# Mutating a minibinder against an aldolase

The target was 4-hydroxy-4-methyl-2-oxoglutarate aldolase from Cactaceae.

Target sequence: MVATTDICDANPSLLKTGELRVLLPLFQSYGKRRAFHGPVVTVKVFEDNVLVRQFLEEEKAAHRGEVLVVDGGGSRWCALLGGNLAQLAQDNGWAGIVVNGCVRDVDEINECDIGVKALGPSPVKSQKKGEGEKHVTVHFAGAVINDGDWLWADSDGILVSPSQLGC

Starting binder sequence: SEEEEREKRRRFFYRVDANLYVIFELIQDLEQQVSKSGKPSRQQLFQIENLRNQLDVYLYLYKEDKEVLKEILKLQKILEKLAEKSQ

Structure prediction before any mutation:
């Protein structure tokens, strides 16, 4: 994977126009994979992780190498991802997960070969009503993130672009 | 009128930037919801925070365009007033 710093240095005009989007530095890193990239799959939920689980467990072959972007509305009141779902993501070949919300079972997540960005930890589990929207445009951390965009994440940050960059 | 002004701003943002237009629509929807309920819910307070972050990026991107900046600042004021209703 090309470093996020290198992508920015190579594409100053895309940064200026806003086509290459830099997420605000709101996220902490979890999991063994410190750098990850791939095409984006979006899901928008609020304090409810049923749709998150559906993606991580149901579409194994279709999501290999993809990044799940979970817009949890920025809620810090519960976790949308725990150790079991991190293990599912690893086993099903996801490249990583970006959560506008919280995670739990951090020690278990950190044992998984997966990359996770999240706002922080919360020990409280989410609701299981099954509400939310899959494959929709999401807006958080100063960025617009479309289903099918490309995302790069490493220790220096998170980038999103409608085009695959870094070649 | 307020409705005519709202439509004028809608067309303005639509012409300028498709993503900024979406942010404008989200703010308009939020304003209507909070007006109906009287104050923002917990979910709406997080939504206000997220929308503030979005507008800060657009203030930077359009820092050389006085007319766009003026309209973005109006949106920031709307969000500020909505957040104040929670107090």
């Amino acid at each position: 994977m090309v470093a996020t710093t290198d992508i920015c240095d190579a594409n100053p005009s895309l940064l200026k126009t806003g086509e290459l989007r830099v997420l605000l530095p709101l996220f902490q890193s979890y999991g063994k994979r410190r750098a990850f990239h791939g095409p984006v799959v979006t899901v928008k939920v609020f304090e409810d992780n049923v749709l998150v689980r559906q993606f991580l467990e149901e579409e194994k072959a279709a999501h290999r190498g993809e990044v799940l972007v979970v817009d949890g509305g920025g809620s810090r009141w519960c976790a949308l991802l725990g150790g079991n779902l991190a293990q599912l993501a690893q086993d099903n070949g996801w490249a990583g997960i970006v959560v506008n919300g919280c995670v739990r079972d951090v020690d278990e997540i950190n044992e998984c070969d997966i990359g996770v960005k999240a706002l922080g930890p919360s020990p409280v589990k989410s609701q299981k009503k099954g509400e939310g929207e899959k494959h929709v445009t999401v807006h958080f951390a100063g960025a617009v993130i479309n289903d099918g965009d490309w995302l790069w994440a490493d220790s220096d940050g998170i980038l999103v672009s409608p085009s695959q960059l870094g070649c | 009128s307020e409705e005519e002004e709202r439509e004028k701003r809608r067309r303005f943002f639509y012409r300028v930037d498709a993503n900024l237009y979406v942010i404008f629509e989200l703010i308009q929807d939020l304003e209507q919801q909070v007006s109906k309920s009287g104050k923002p819910s917990r979910q709406q307070l997080f939504q206000i925070e997220n929308l503030r972050n979005q507008l800060d990026v657009y203030l930077y991107l359009y820092k050389e365009d006085k007319e766009v900046l003026k309209e973005i600042l109006k949106l920031q004021k709307i969000l500020e007033k909505l957040a104040e209703k929670s107090q």

Every structure, gain, loss and neutral effect described here was computed rather than measured.

## F46→L/E49→D/N53→G

The F46→L/E49→D/N53→G variant of the binder lost predicted affinity. In the starting binder, F46 lay against target F46, G74, S75 and W77, E49 formed a salt bridge with target R76, and N53 touched target L24. The variant could not be placed reliably. Its smaller side chains may have fallen short of these partners, and glycine can destabilize a helix.

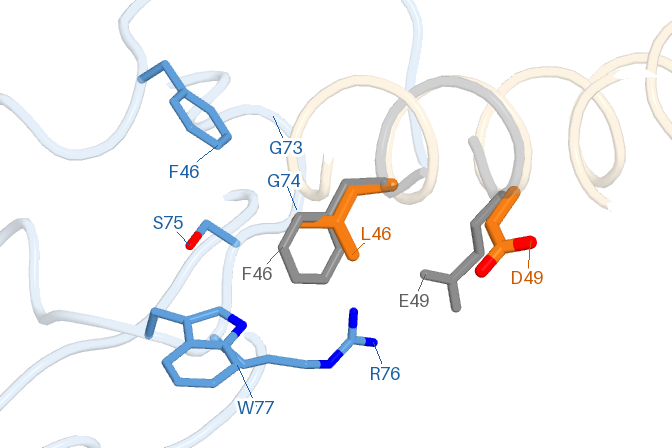
F46→L/E49→D overlaid on the earlier pose near target F46, R76 and W77, with old side chains gray, new ones orange and target residues blue. Dashes in these pictures mark polar contacts in a single prediction; the text goes by what most predictions agree on, which may be fewer bonds.

## F46→Y/Q54→L

F46→Y/Q54→L, in the binder's third helix, was predicted to favor binding. Tyrosine kept the aromatic packing, reached target G73 and added a hydrogen bond to the backbone of target R76. Leucine gave up glutamine's hydrogen bonds to the backbone of target G142 and A143 but still rested against both and H139, suggesting that nonpolar contact suited this patch. Both mutations were carried forward.

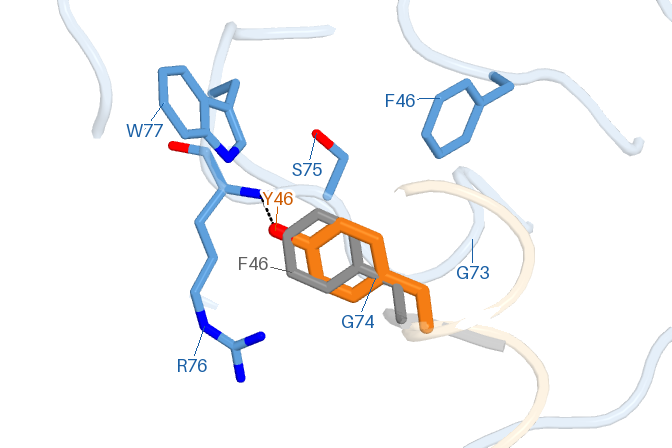
F46→Y beside target F46 and the G73 to W77 loop.

## D17→N/L61→Q

Against the best design so far, D17→N/L61→Q was predicted to give a poorer binder. Binder D17, in a loop, had no lasting target contact, while L61, in the third helix, touched target G18. With no dependable model of the new complex, the contacts did not explain the loss.

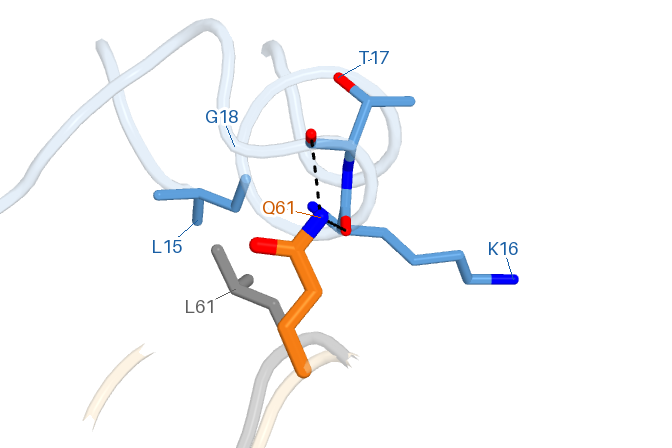
L61→Q near target K16, T17 and G18.

## R42→N/Y46→F/L54→E

Upon R42→N/Y46→F/L54→E, the complex was expected to form much less readily. Binder R42, also in the third helix, had formed a salt bridge with target E47, which neutral asparagine cannot do. Phenylalanine removed the hydroxyl of binder Y46, and glutamate put a charge where L54 had packed. Any of these could have mattered, as the binding geometry was uncertain.

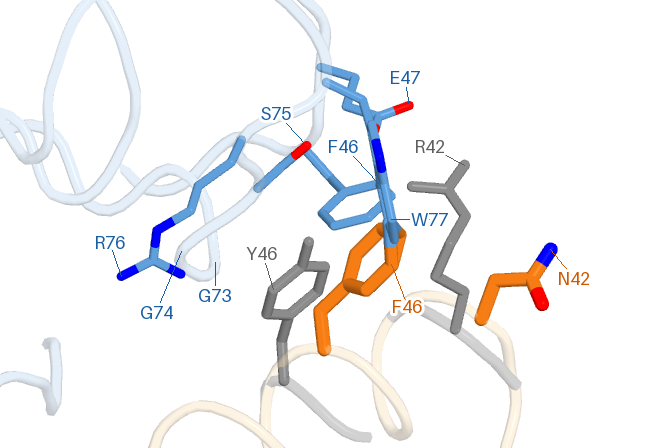
Y46→F and R42→N near target F46, E47, R76 and W77.

## L26→I/L54→I

The L26→I/L54→I variant roughly kept its predicted affinity. Both isoleucines retained the leucines' partners: target H139 for position 26 in the second helix, and target H139, G142 and A143 for position 54. Elsewhere, gains such as binder I23 meeting target V144 may have offset losses such as the Y46 hydrogen bond. The variant was not adopted.

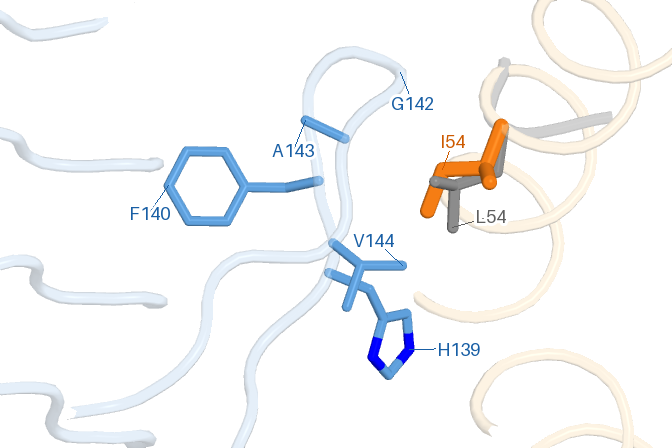
L54→I beside target H139, G142 and A143.

## N19→K/R42→K

N19→K/R42→K, within the binding region, was predicted to strongly disfavor binding. Binder N19 had rested on target V144, and R42 had paired with target E47 while leaning on W77. No trustworthy arrangement emerged. A charge may have been unwelcome beside valine, or lysine may have been a poor substitute for arginine's broad, flat tip.

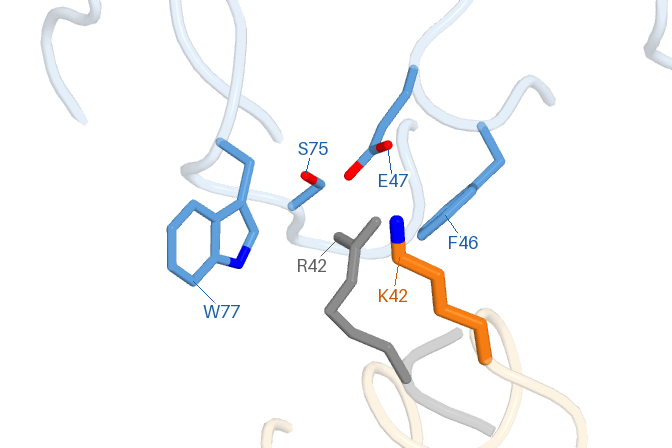
R42→K near target E47 and W77.

## L26→F/R42→I/L61→H

Compared with the best design so far, L26→F/R42→I/L61→H was predicted to leave a far poorer binder. Isoleucine could not preserve the salt bridge to target E47, and rings replaced the leucines facing target H139 and G18. Lost charge pairing and crowding were both plausible, though the binder's placement was unresolved.

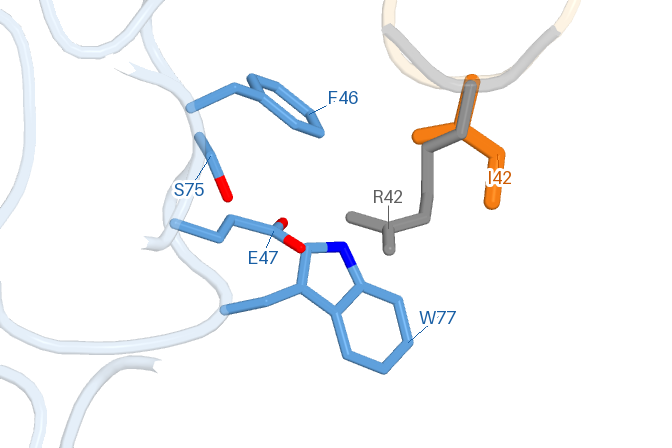
R42→I overlaid on the earlier pose near target F46, E47 and W77.

## L26→Q/Y46→W/N50→Y

With L26→Q/Y46→W/N50→Y, the modelled complex formed far less readily. Binder Y46 had fitted against the target's G73 to W77 loop, N50 against target F140, and L26 against target H139. The larger rings may have overfilled the interface, but the new contacts could not be established.

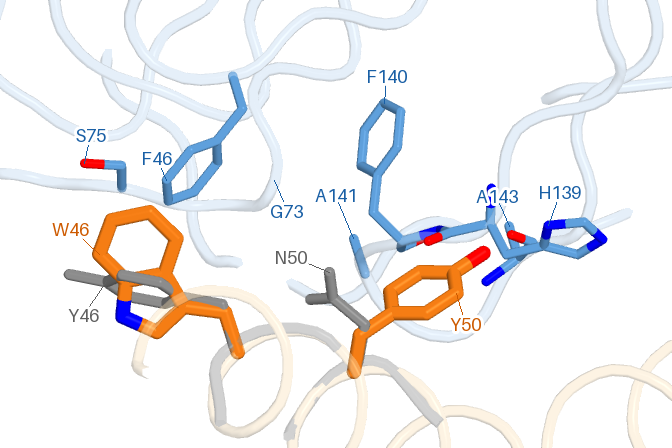
Y46→W and N50→Y overlaid on the earlier pose near target F46, G73 and F140.

## Y46→H/L61→F

The Y46→H/L61→F variant suffered a large loss of predicted affinity. Histidine offered a smaller, more polar ring to target F46 and the neighboring loop, while phenylalanine added bulk near target G18. The model was too uncertain to show how either settled.

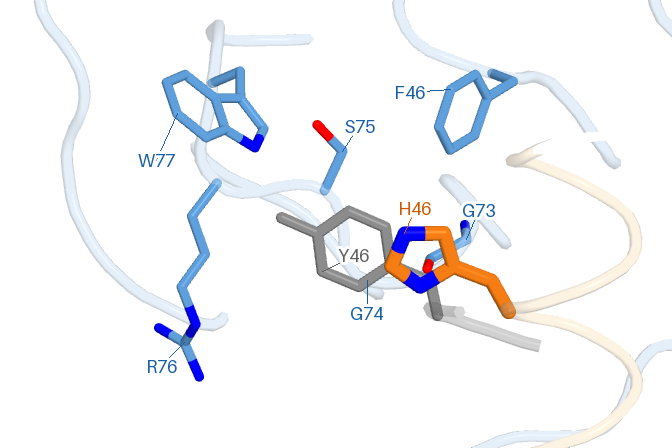
Y46→H near target F46, G73 and W77.

## V22→S/N53→L

V22→S/N53→L, on the binding face, was predicted to strongly favor binding. In the binder's second helix, S22 replaced valine's packing against target H139 with a hydrogen bond. L53 met target L24, as asparagine had, but offered a presumably better hydrophobic match. Binder I23 and L54 also reached target V144, R42 shifted its packing from target W77 to F46, and Y46 exchanged its hydrogen bond to target R76 for one to W77. Both mutations were kept, their separate contributions unknown.

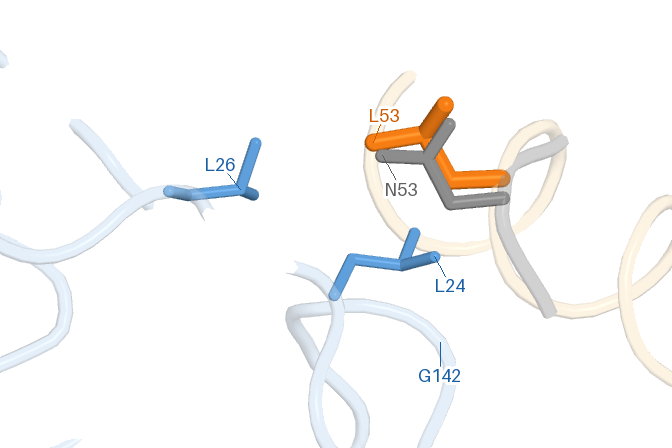
N53→L near target L24, L26 and G142.

## R42→I/Q47→I

Relative to the best design so far, R42→I/Q47→I was predicted to make a much poorer binder. Binder Q47 had only grazed target K44, whereas R42 had engaged target F46 and E47. Losing the salt bridge seemed the likelier cause, although no reliable structure supported that inference.

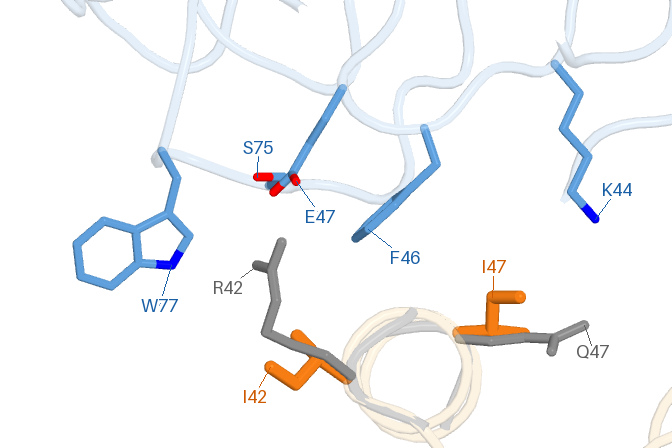
R42→I/Q47→I overlaid on the earlier pose near target K44, F46 and E47.

## L26→M/Q43→N/Y46→F

After L26→M/Q43→N/Y46→F, the complex was computed to form much less readily. Binder M26 still touched target H139, and N43 still touched target F46. Phenylalanine preserved the ring's packing but lost the hydrogen bond to target W77. This pointed to a role for the tyrosine hydroxyl without isolating it.

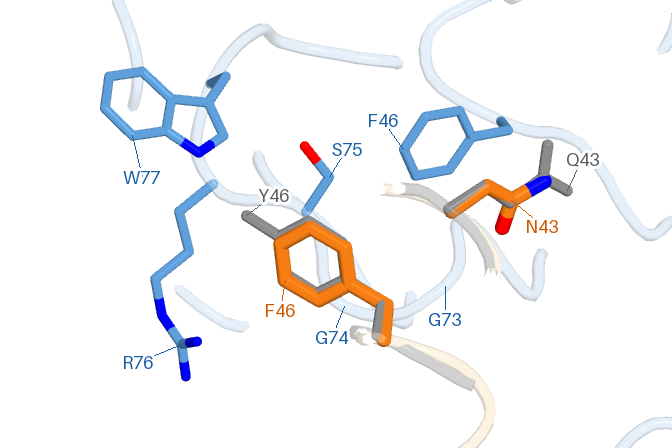
Y46→F and Q43→N beside target F46, S75 and W77.

## Q43→R/Y46→H

The Q43→R/Y46→H variant lost modelled affinity. Binder R43 maintained contact with target F46. Histidine formed a hydrogen bond to the backbone of target G73 but no longer reached G74 or W77, so poorer coverage of this loop may have outweighed the new bond.

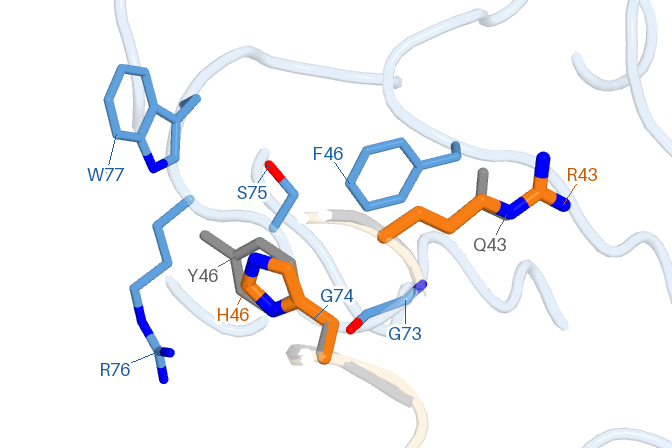
Y46→H and Q43→R beside target F46, G73 and S75.

## Y46→E/L61→E

Y46→E/L61→E, along the binder's third helix, was expected to sharply disfavor binding. Acidic side chains replaced the ring against target F46 and the leucine against target G18. No clear binding mode was found, perhaps because glutamate lacks aromatic surface and is costly to remove from water.

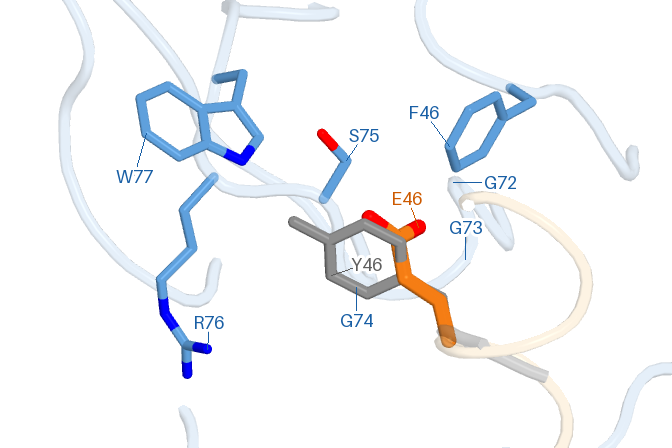
Y46→E overlaid on the earlier pose near target F46 and the G72 to W77 segment.

## S22→V/L54→Q

Against the best design so far, S22→V/L54→Q was predicted to yield a far weaker binder. Both mutations restored starting residues. Valine could not hydrogen-bond to target H139, and glutamine returned a polar group to the patch around target G142, A143 and V144. The resulting geometry was uncertain, and either reversal could have been responsible.

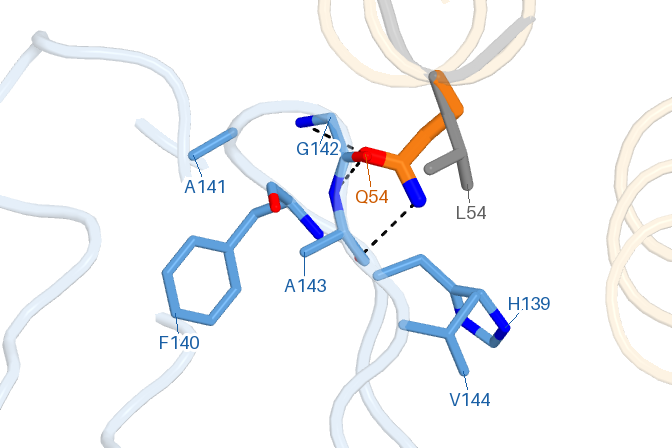
L54→Q near target H139, G142, A143 and V144.

## L26→A/Q43→E/L61→Q

Upon L26→A/Q43→E/L61→Q, the complex was predicted to form more readily. Binder A26 only brushed target H139, while binder L51 gained contact with it. E43 stayed against target F46. Q61 traded packing at target G18 for a hydrogen bond to the backbone of target K16, and binder N19 gained one to the G18 backbone.

These bonds may have helped, since amides suit exposed backbone. However, L61→Q had also appeared in an earlier losing variant, so it could not be credited alone. All three mutations were carried forward.

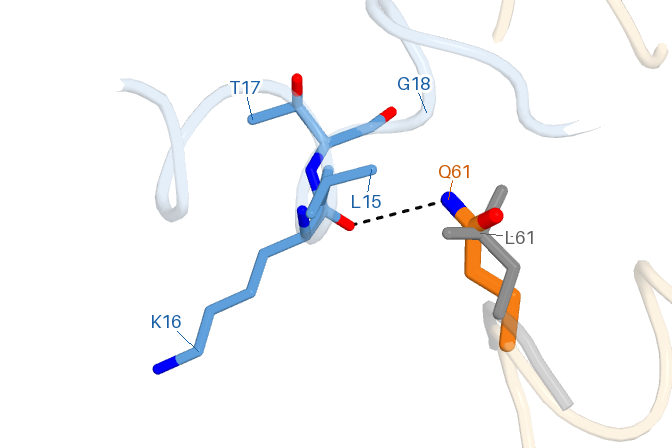
L61→Q beside target K16, T17 and G18.

## S37→A/E84→K

The S37→A/E84→K variant kept about the same predicted affinity. Neither binder position, in the second and fourth helices respectively, made lasting contact with the target before or after, which was consistent with the neutral result. The mutations were not retained.

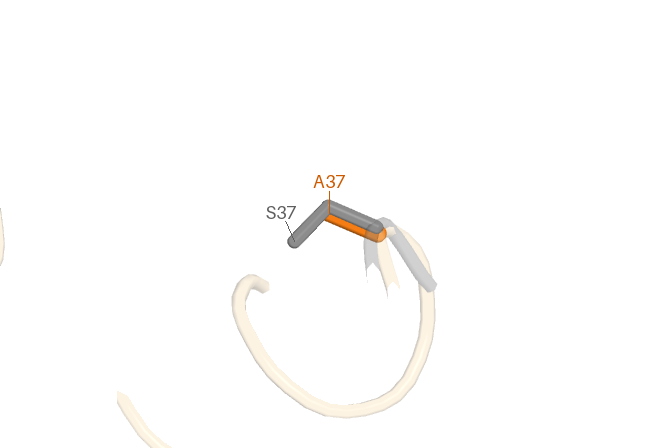
S37→A, with no target residue close enough to draw.

## The final design

The best design overall carried V22→S/L26→A/Q43→E/F46→Y/N53→L/Q54→L/L61→Q and was predicted to bind far better than the start, with a confidently modelled interface.

Final binder sequence: SEEEEREKRRRFFYRVDANLYSIFEAIQDLEQQVSKSGKPSREQLYQIENLRLLLDVYLYQYKEDKEVLKEILKLQKILEKLAEKSQ

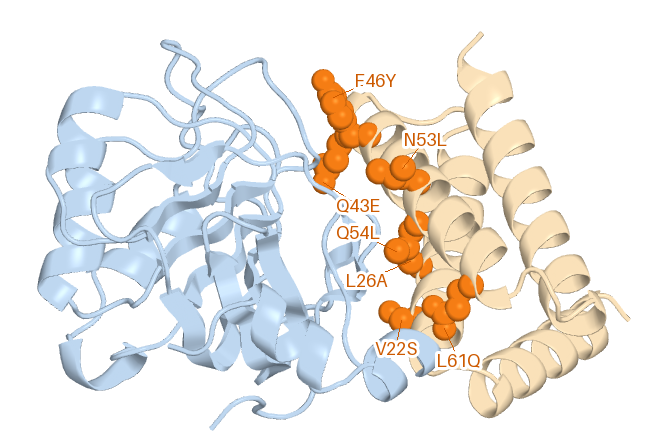
The final complex, with the target pale blue, the binder pale orange and side chains that differ from the start as orange spheres.

## What the predictions favored

Mutations always came in groups, so each preference was an inference. The predictions favored arginine at binder position 42, paired with target E47, and tyrosine at 46, covering target F46 and G73 to S75. The tyrosine's packing persisted, whereas its hydrogen bond varied and was absent from the final model.

They also favored aliphatic side chains at binder 53, against target L24, and at 54, against target H139, G142 and A143. Binder I23, L51 and V57 added nonpolar contact. Polar residues supplied hydrogen bonds: binder S22 to target H139, and binder N19, N50 and Q61 to the target backbone at G18, G73 and K16, respectively. Binder position 26 needed little bulk.

The predictions argued against replacing binder R42, even with lysine, exchanging Y46, even for another aromatic residue, or putting a polar or charged side chain at 54.